# Reading a minibinder's interface with PhaE

The target is PhaE, a subunit of bacterial poly(3-hydroxyalkanoate) polymerase: MGFWDNVNDELKKAVEEGWSAVKENAKIGKLRLRTHTLHKKAEKHFAEIGGIVYESSRVPWENPLSRTEVQKLIEEIRKIEAETDALEKEIAALKQKEKPGTGK

The starting design is a 70-residue minibinder: MSAEEKVEAELEEALKEVIEEYKRTGDPEAGREELLKRFGAIIAKNAGAVSASSPSRMMRRVFARAVIAQ

Structure prediction before any mutation:
């Protein structure tokens, strides 16, 4: 076979093998970044709730949990927790996929 | 920098860009196709340097470094 036929075969083989490994690692990295971003968003929501509770302390008969703003923030945090739990399960599943020679 | 090292650097930069796009789009087939296109173009542009070296060995080193870097 000619030089260019051989190079084209080598190109296809190298990309098929190499891209498979790289895309799996890139996928895990993307999921970790998303998880981190969501944790930061939850931290912001917790801080907002804390600010509302602090302001509400001047009205001793008021329950901050009755405020619609607090209820919405809690619901957003619960959605974030559900998504991060799913992402952590997906990351764990990808890390358990079979590697050459082992199941890690 | 040797001609081989320049070719390998071009391959590495192309792979980095394809990985970043894959992270954004989530489309692994588009990534594979773009990588074939870019690596093919780089090898064709640098045929002399590539003829003196193993393109398979160059590409395997580039992929290995990318896996470690992630």
């Amino acid at each position: 076979m000619g030089f260019w036929d051989n190079v084209n075969d080598e190109l296809k083989k190298a990309v098929e093998e190499g891209w498979s490994a790289v895309k799996e690692n890139a996928k895990i990295g993307k999921l970790r970044l998303r998880t981190h971003t969501l944790h930061k968003k939850a931290e912001k929501h917790f801080a907002e709730i804390g600010g509302i509770v602090y302001e509400s302390s001047r009205v001793p008969w008021e329950n901050p949990l009755s405020r619609t703003e607090v209820q919405k923030l809690i619901e957003e945090i619960r959605k974030i927790e559900a998504e991060t739990d799913a992402l952590e399960k997906e990351i764990a599943a990808l890390k358990q996929k079979e590697k050459p020679g082992t199941g890690k | 920098m040797s001609a081989e090292e320049k070719v390998e650097a071009e391959l590495e930069e192309a792979l980095k860009e394809v990985i970043e796009e894959y992270k954004r789009t989530g489309d692994p087939e588009a990534g594979r196709e773009e990588l074939l296109k870019r690596f093919g173009a780089i090898i064709a542009k640098n045929a002399g340097a590539v003829s003196a070296s193993s393109p398979s060995r160059m590409m395997r080193r580039v992929f290995a470094r990318a896996v470690i870097a992630q």

The binder's three helices meet a helical stretch of PhaE. Helix 1 lies against the target from Trp19 to Lys30, while helices 2 and 3 cover a largely nonpolar strip that includes target Leu11, Val15 and Val22. All structures here are models, and the effects on binding are estimates that no experiment has tested.

Each variant is made from, and compared with, the best design so far, called the template.

## Helix 1 and helix 3

Binder Lys23 touches target Ala26 and makes a backbone hydrogen bond with target Lys30, while binder Ser53 has no lasting partner. What does Lys23Met/Ser53Glu do?

Result: Predicted binding is improved, and this variant becomes the template. Met23 rests on target Ala26 and Lys27; Glu53 stays free. The binder shifts, releasing its Gln70 and bringing its Glu12 and Leu15 onto target Leu33, with Glu12 also hydrogen bonding to target His36. Removing a positive charge near target lysines may help, but the two edits are not separated.

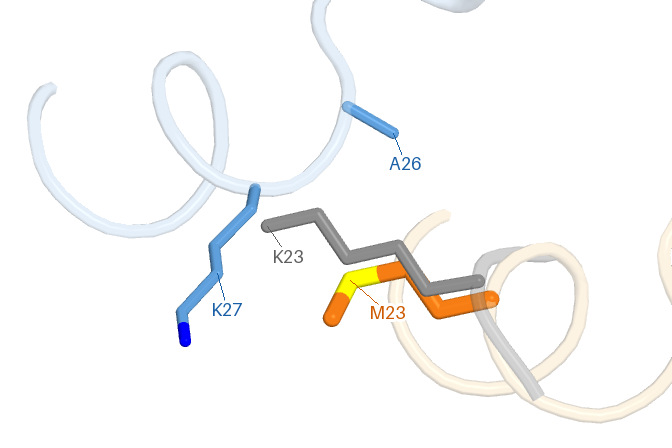
Lys23Met is shown with the old side chain in gray, the new one in orange, and target Ala26 and Lys27 in blue. These views use one predicted model apiece and draw its polar contacts as dashes; the text follows the consensus of the predictions, so the two can differ.

Binder Ile19 lies against target Val22, Ala26 and Lys30. Binder Arg60 forms salt bridges with target Glu10 and Glu17 and touches target Ala14. How does Ile19Lys/Arg60Lys fare?

Result: Predicted affinity decreases. Lys19 keeps target Val22 and hydrogen bonds to target Asn25, but Lys60 holds nothing steadily, and helix 1 loses contacts with target Leu33 and His36. Either edit could be responsible; keeping the charge at position 60 does not preserve its salt bridges here.

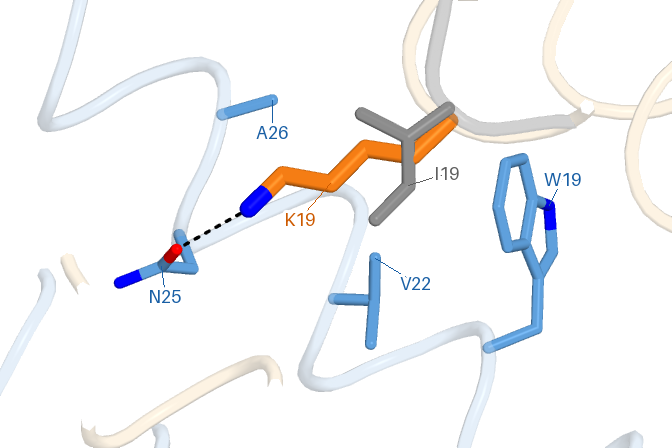
Ile19Lys appears with target Trp19, Val22, Asn25 and Ala26.

Binder Phe63, on helix 3, covers target Ala14, Val15, Gly18 and Val22. What follows from Phe63Trp?

Result: A large predicted loss. The binder can no longer be placed reliably on the target. Glycine leaves a shallow hollow on a helix, and this one may fit a phenyl ring better than a bulkier indole.

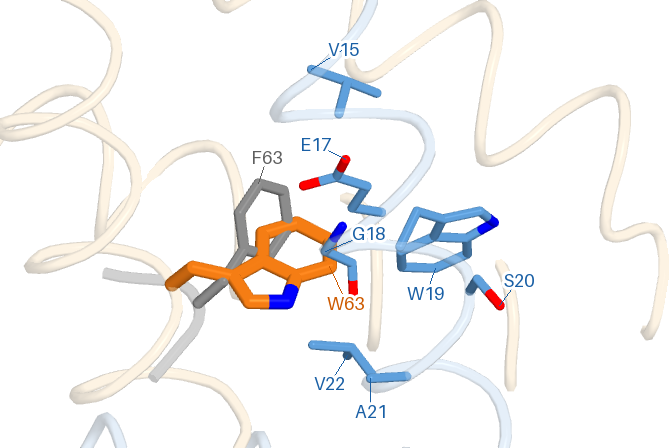
Phe63Trp is overlaid on the template's pose near target Val15, Gly18 and Val22.

Binder Met23 contacts target Ala26 and Lys27. What happens with the shorter, polar side chain of Met23Asn?

Result: Predicted binding is reduced. Asn23 makes a backbone hydrogen bond with target Lys30, binder Gln70 returns to its starting partners, and helix 1 loses contacts with target Leu33 and His36. Since Glu53 is still present, methionine seems to help sustain the shifted pose.

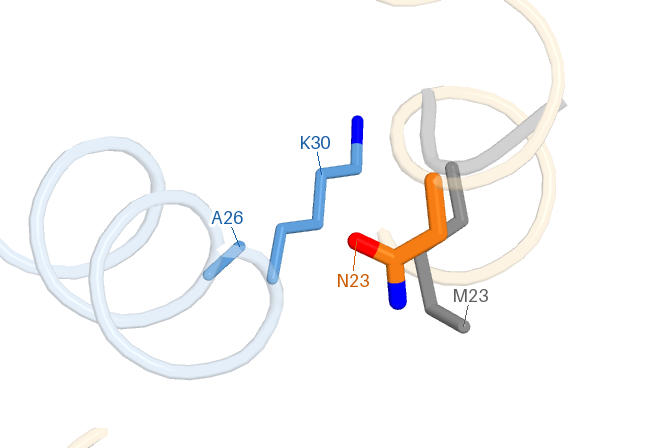
Met23Asn is drawn beside target Ala26 and Lys30.

Binder Ala52, at the start of helix 3, touches target Phe3. What does Ala52Ile change?

Result: Predicted binding is essentially unchanged, and the template stays. Ile52 finds no stable partner, and binder Arg60 loses its salt bridge to target Glu17. This edge probably contributes little.

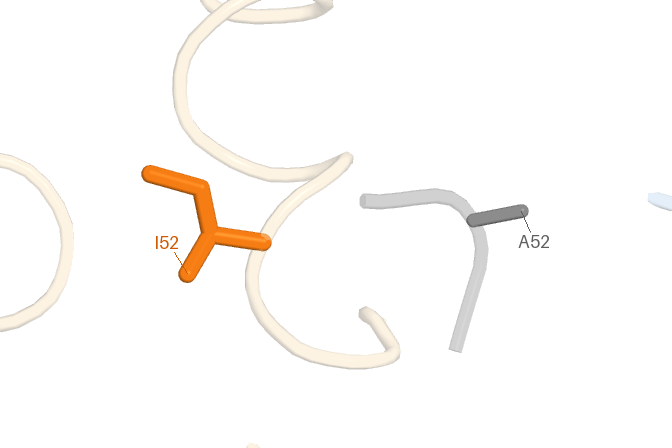
Ala52Ile is shown with no target residue near enough to draw.

At the other end of helix 3, binder Val67 meets target Ala21 and Val22 and has a backbone hydrogen bond with target Arg32. How does Val67Arg compare?

Result: Predicted affinity decreases. Arg67 only grazes target Ala21, Val22 and Asn25, and helix 1 again gives up contacts with target Leu33 and His36. A long, charged side chain seems poorly matched to this small nonpolar patch.

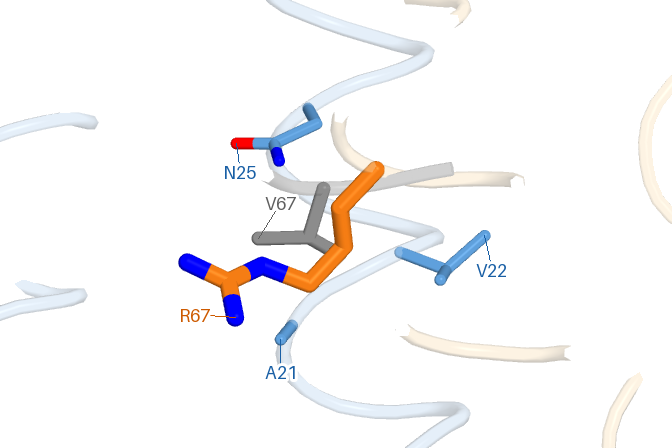
Val67Arg appears with target Ala21, Val22 and Asn25.

Binder Pro55, early in helix 3, makes no consistent contact with the target. What is the effect of Pro55Leu?

Result: A predicted gain, and Leu55 joins the template. It just brushes target Val7, while binder Ile43 gains contact with target Leu11. So light a touch hardly explains the gain. Leucine supplies the backbone NH that proline lacks and may steady the helix.

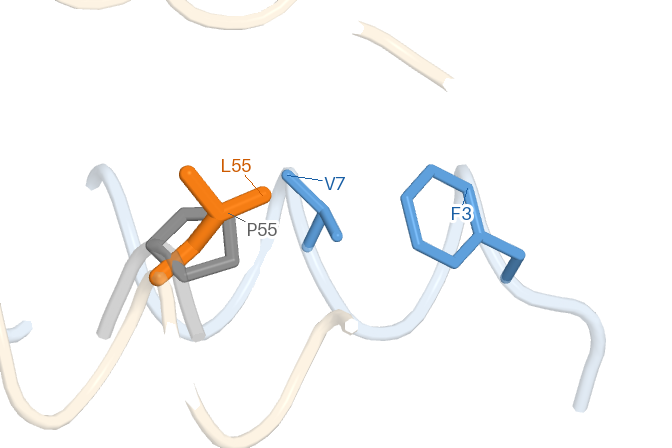
Pro55Leu is shown near target Phe3 and Val7.

## Along the target helix from Val7 to Lys30

Binder Leu35, on helix 2, sits against target Val15 and Trp19. What comes of Leu35Ala?

Result: Predicted binding is reduced. Ala35 holds neither residue, and binder Glu12 loses target Leu33 and His36. Alanine probably leaves a gap that new contacts elsewhere, including binder Phe63 on target Trp19, cannot offset.

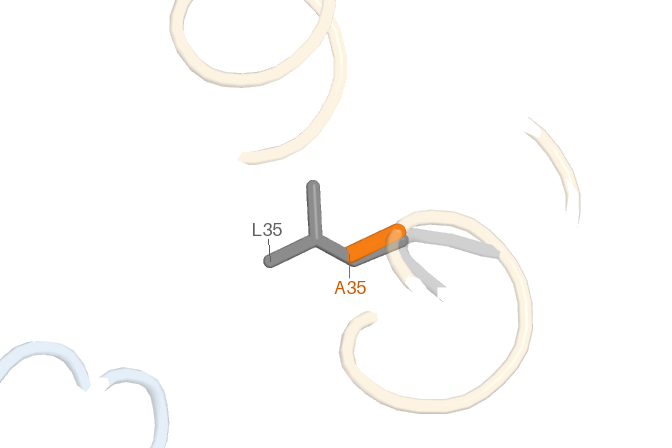
Leu35Ala appears without target residues, none being close enough.

One turn along, binder Phe39 touches target Leu11 and Val15. How does Phe39Leu perform?

Result: The edit brings a predicted loss. Leu39 retains target Leu11 but not Val15. Although both side chains are hydrophobic, the ring's extra reach appears to matter.

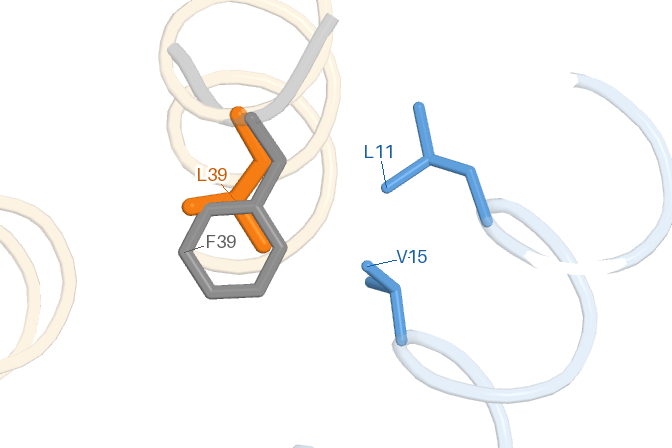
Phe39Leu is drawn with target Leu11 and Val15.

Binder Tyr22, on helix 1, spans target Trp19, Lys23 and Ala26. What does Tyr22Gly do?

Result: Predicted affinity decreases sharply. Gly22 keeps none of these contacts, and binder Glu12 leaves target Leu33 and His36. Losing the broad ring is the likely cause, and glycine may also loosen the helix.

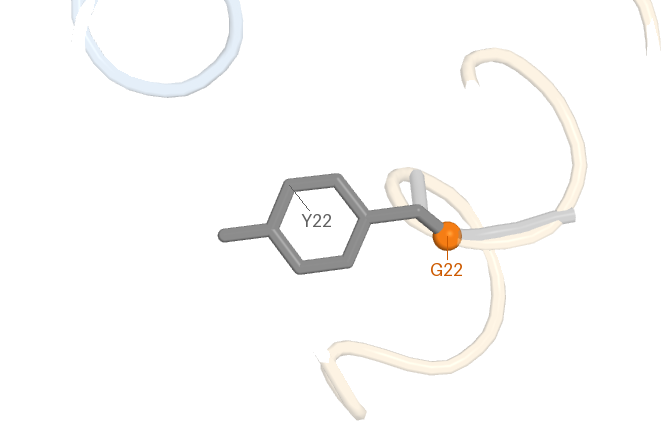
Tyr22Gly is shown with no target residue in drawing range.

Binder Ile43, on helix 2, contacts target Val7 and Leu11. How does the interface respond to Ile43Trp?

Result: Predicted binding is about the same, so Ile43 stays. Trp43 touches the same pair. Binder Arg32 gains a salt bridge to target Glu16, while binder Phe39, Ser56 and Phe63 each give up some contact. The position seems to accept bulk without profiting from it.

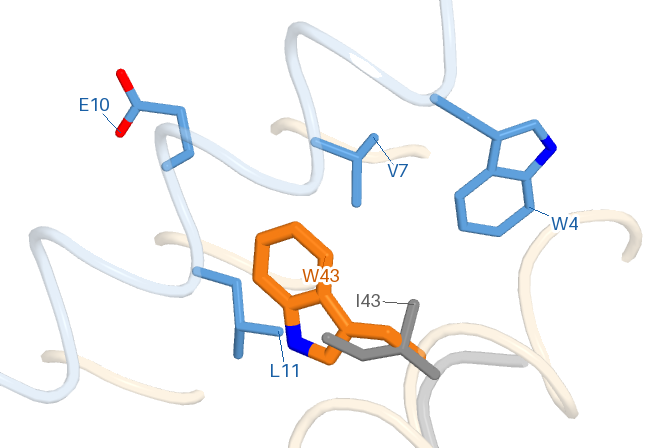
Ile43Trp appears among target Trp4, Val7, Glu10 and Leu11.

The partners of binder Tyr22 include a positive residue, target Lys23, alongside target Trp19 and Ala26. What happens with Tyr22Glu?

Result: A large predicted loss. Glu22 forms a salt bridge with target Lys23 and still touches target Trp19, but loses target Ala26, while binder Glu12 lets go of target Leu33 and His36. Together with the glycine variant, this suggests that broad aromatic packing matters more here than charge pairing.

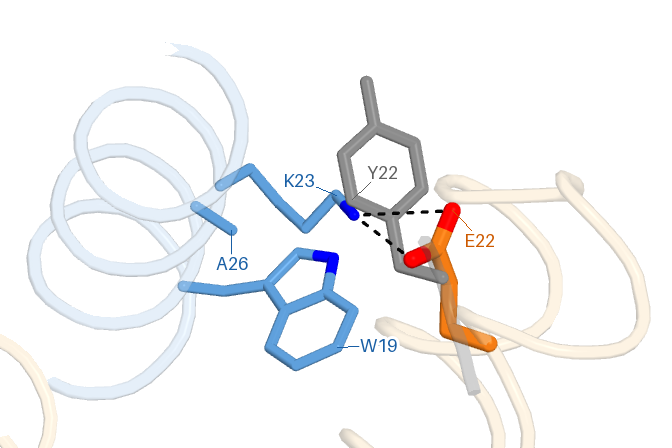
Tyr22Glu is shown with target Trp19, Lys23 and Ala26.

Nearby on helix 1, binder Glu20 rests against target Lys30. What does Glu20Lys bring?

Result: Predicted binding is reduced. Lys20 has no lasting partner, and binder Glu12 again loses target Leu33 and His36. Repulsion between the new lysine and target Lys30 is a plausible reason.

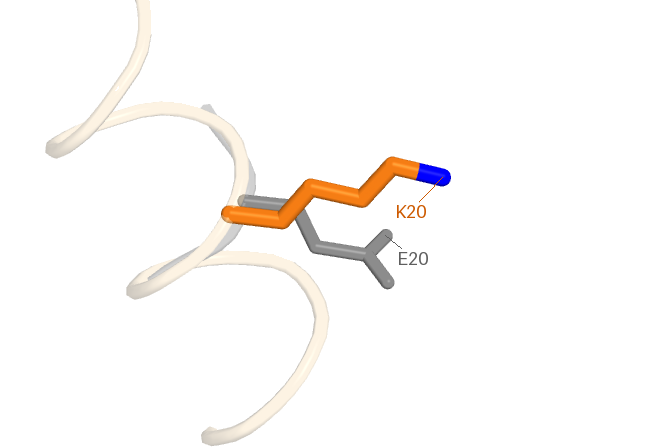
Glu20Lys is drawn with no target residue close by.

Binder Ser56, on helix 3, touches target Glu10 and hydrogen bonds to it. How does Ser56Phe fare?

Result: Predicted affinity increases, and Phe56 enters the template. The ring lies on target Glu10 and Leu11. Binder Phe39 loses target Leu11, and binder Met59 and Phe63 lose target Ala14. Burying nonpolar surface probably outweighs these losses and that of a hydrogen bond that water can replace.

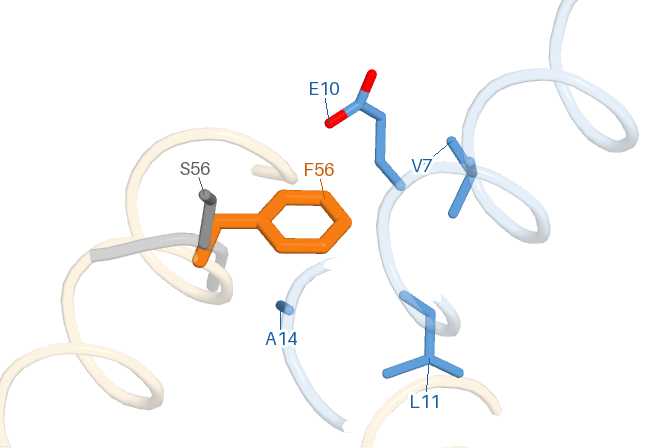
Ser56Phe appears with target Val7, Glu10, Leu11 and Ala14.

Binder Val18, on helix 1, touches target Trp19. What does the extra carbon of Val18Ile do?

Result: Predicted binding is effectively unchanged, and the template keeps valine. Ile18 meets the same tryptophan and adds no partner, so either branched side chain appears adequate.

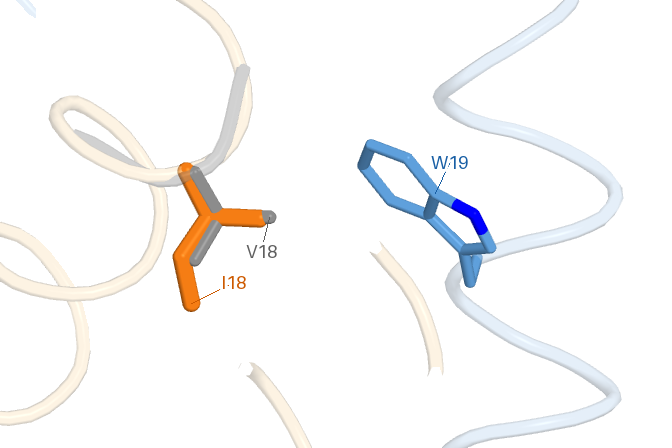
Val18Ile is shown beside target Trp19.

## Position 23, the face of helix 3 and the tail

Binder Met23 touches target Ala26 and Lys27, and binder Phe63 now covers target Val15, Gly18 and Val22. What is the outcome of Met23Asp/Phe63Trp?

Result: A predicted loss. Asp23 trades methionine's packing for a salt bridge with target Lys30, and Trp63 reaches target Val15 and Gly18 but not Val22. Earlier variants suggest that both positions are sensitive, so the loss cannot be assigned to either alone.

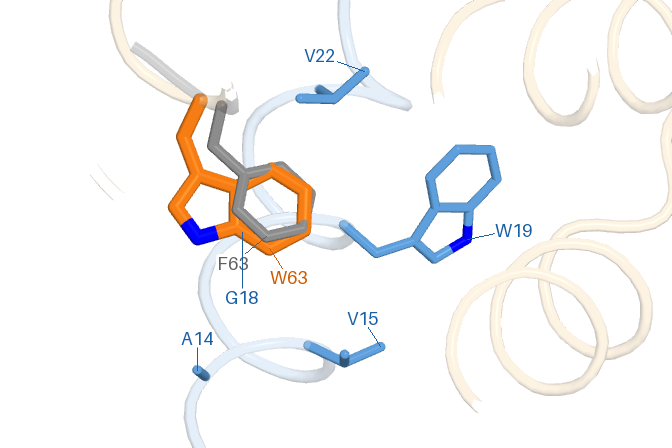
Phe63Trp is drawn with target Ala14, Val15, Gly18, Trp19 and Val22.

Binder Met59, on helix 3, lies against target Leu11. How does Met59Lys compare?

Result: Predicted affinity decreases. Lys59 forms a salt bridge with target Glu10 and touches target Leu11 and Ala14. Binder Phe56 loses target Leu11, though binder Phe39 regains it. The ion pair may not repay the cost of placing a charge amid nonpolar packing.

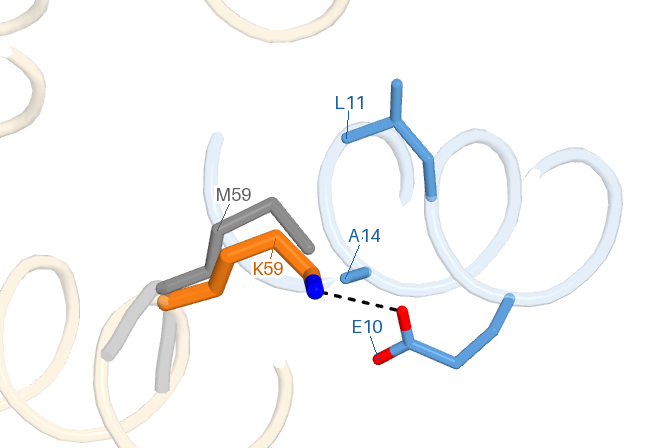
Met59Lys appears with target Glu10, Leu11 and Ala14.

Binder Ile68, in the tail after helix 3, makes only glancing contact with target Arg32. What follows from Ile68Glu?

Result: Predicted binding is greatly reduced. Glu68 forms no stable contact, even with that arginine, and helix 1 loses packing against target Leu33 and His36. Isoleucine's own faint contact does not explain so large an effect; it may support the pose indirectly.

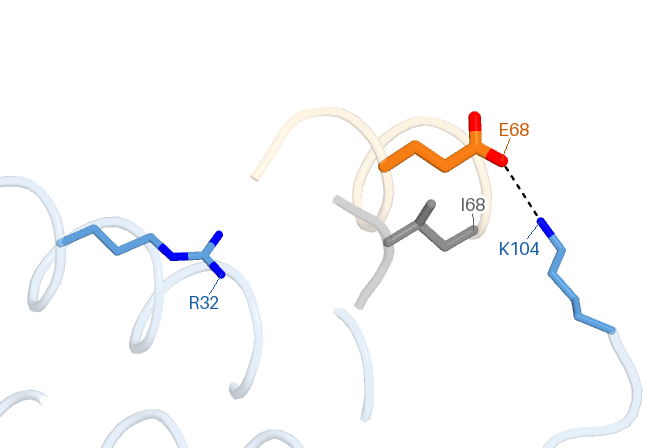
Ile68Glu is shown with target Arg32 and Lys104.

## The whole interface

The best design carries Lys23Met/Ser53Glu/Pro55Leu/Ser56Phe and shows a large predicted gain over the start, with a confidently modeled interface.

Its sequence is: MSAEEKVEAELEEALKEVIEEYMRTGDPEAGREELLKRFGAIIAKNAGAVSAESLFRMMRRVFARAVIAQ

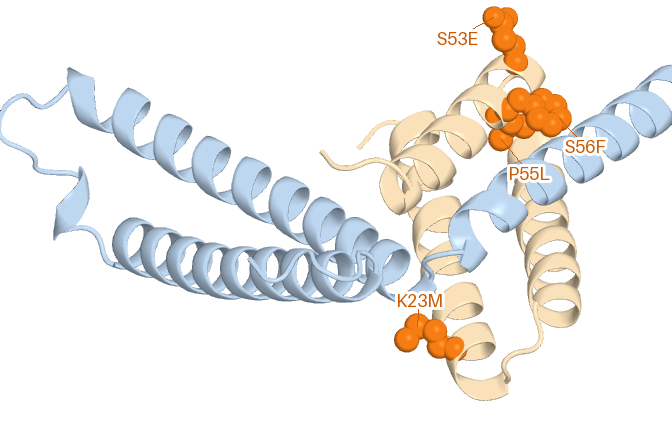
The final complex shows the target in pale blue and the binder in pale orange, with side chains that differ from the start as orange spheres.

The predictions favor continuous, well-fitted nonpolar cover along the target helix. On helix 1, that means an aromatic Tyr22 across target Trp19, Lys23 and Ala26, a flexible hydrophobic Met23, and probably a branched Ile19. On helix 2, Leu35 and Phe39 need enough bulk to reach target Val15. On helix 3, the models favor leucine over proline at 55, hydrophobic Phe56 and Met59 on target Leu11, Phe63 over target Gly18, and a compact Val67, followed by nonpolar Ile68 in the tail. Binder positions 18, 43 and 52 tolerate the larger side chains tried, without predicted benefit.

The favored polar contacts lie toward one end of the site, where binder Glu20 pairs with target Lys30 and binder Glu12 hydrogen bonds to target His36 and Thr37. Glu12 is never edited, but its contacts disappear in many of the predicted losses.

The predictions argue against shrinking the central packing residues, enlarging Phe63 to tryptophan, placing a positive charge beside target Lys30, or trading nonpolar packing for a charge, even when that charge forms a salt bridge.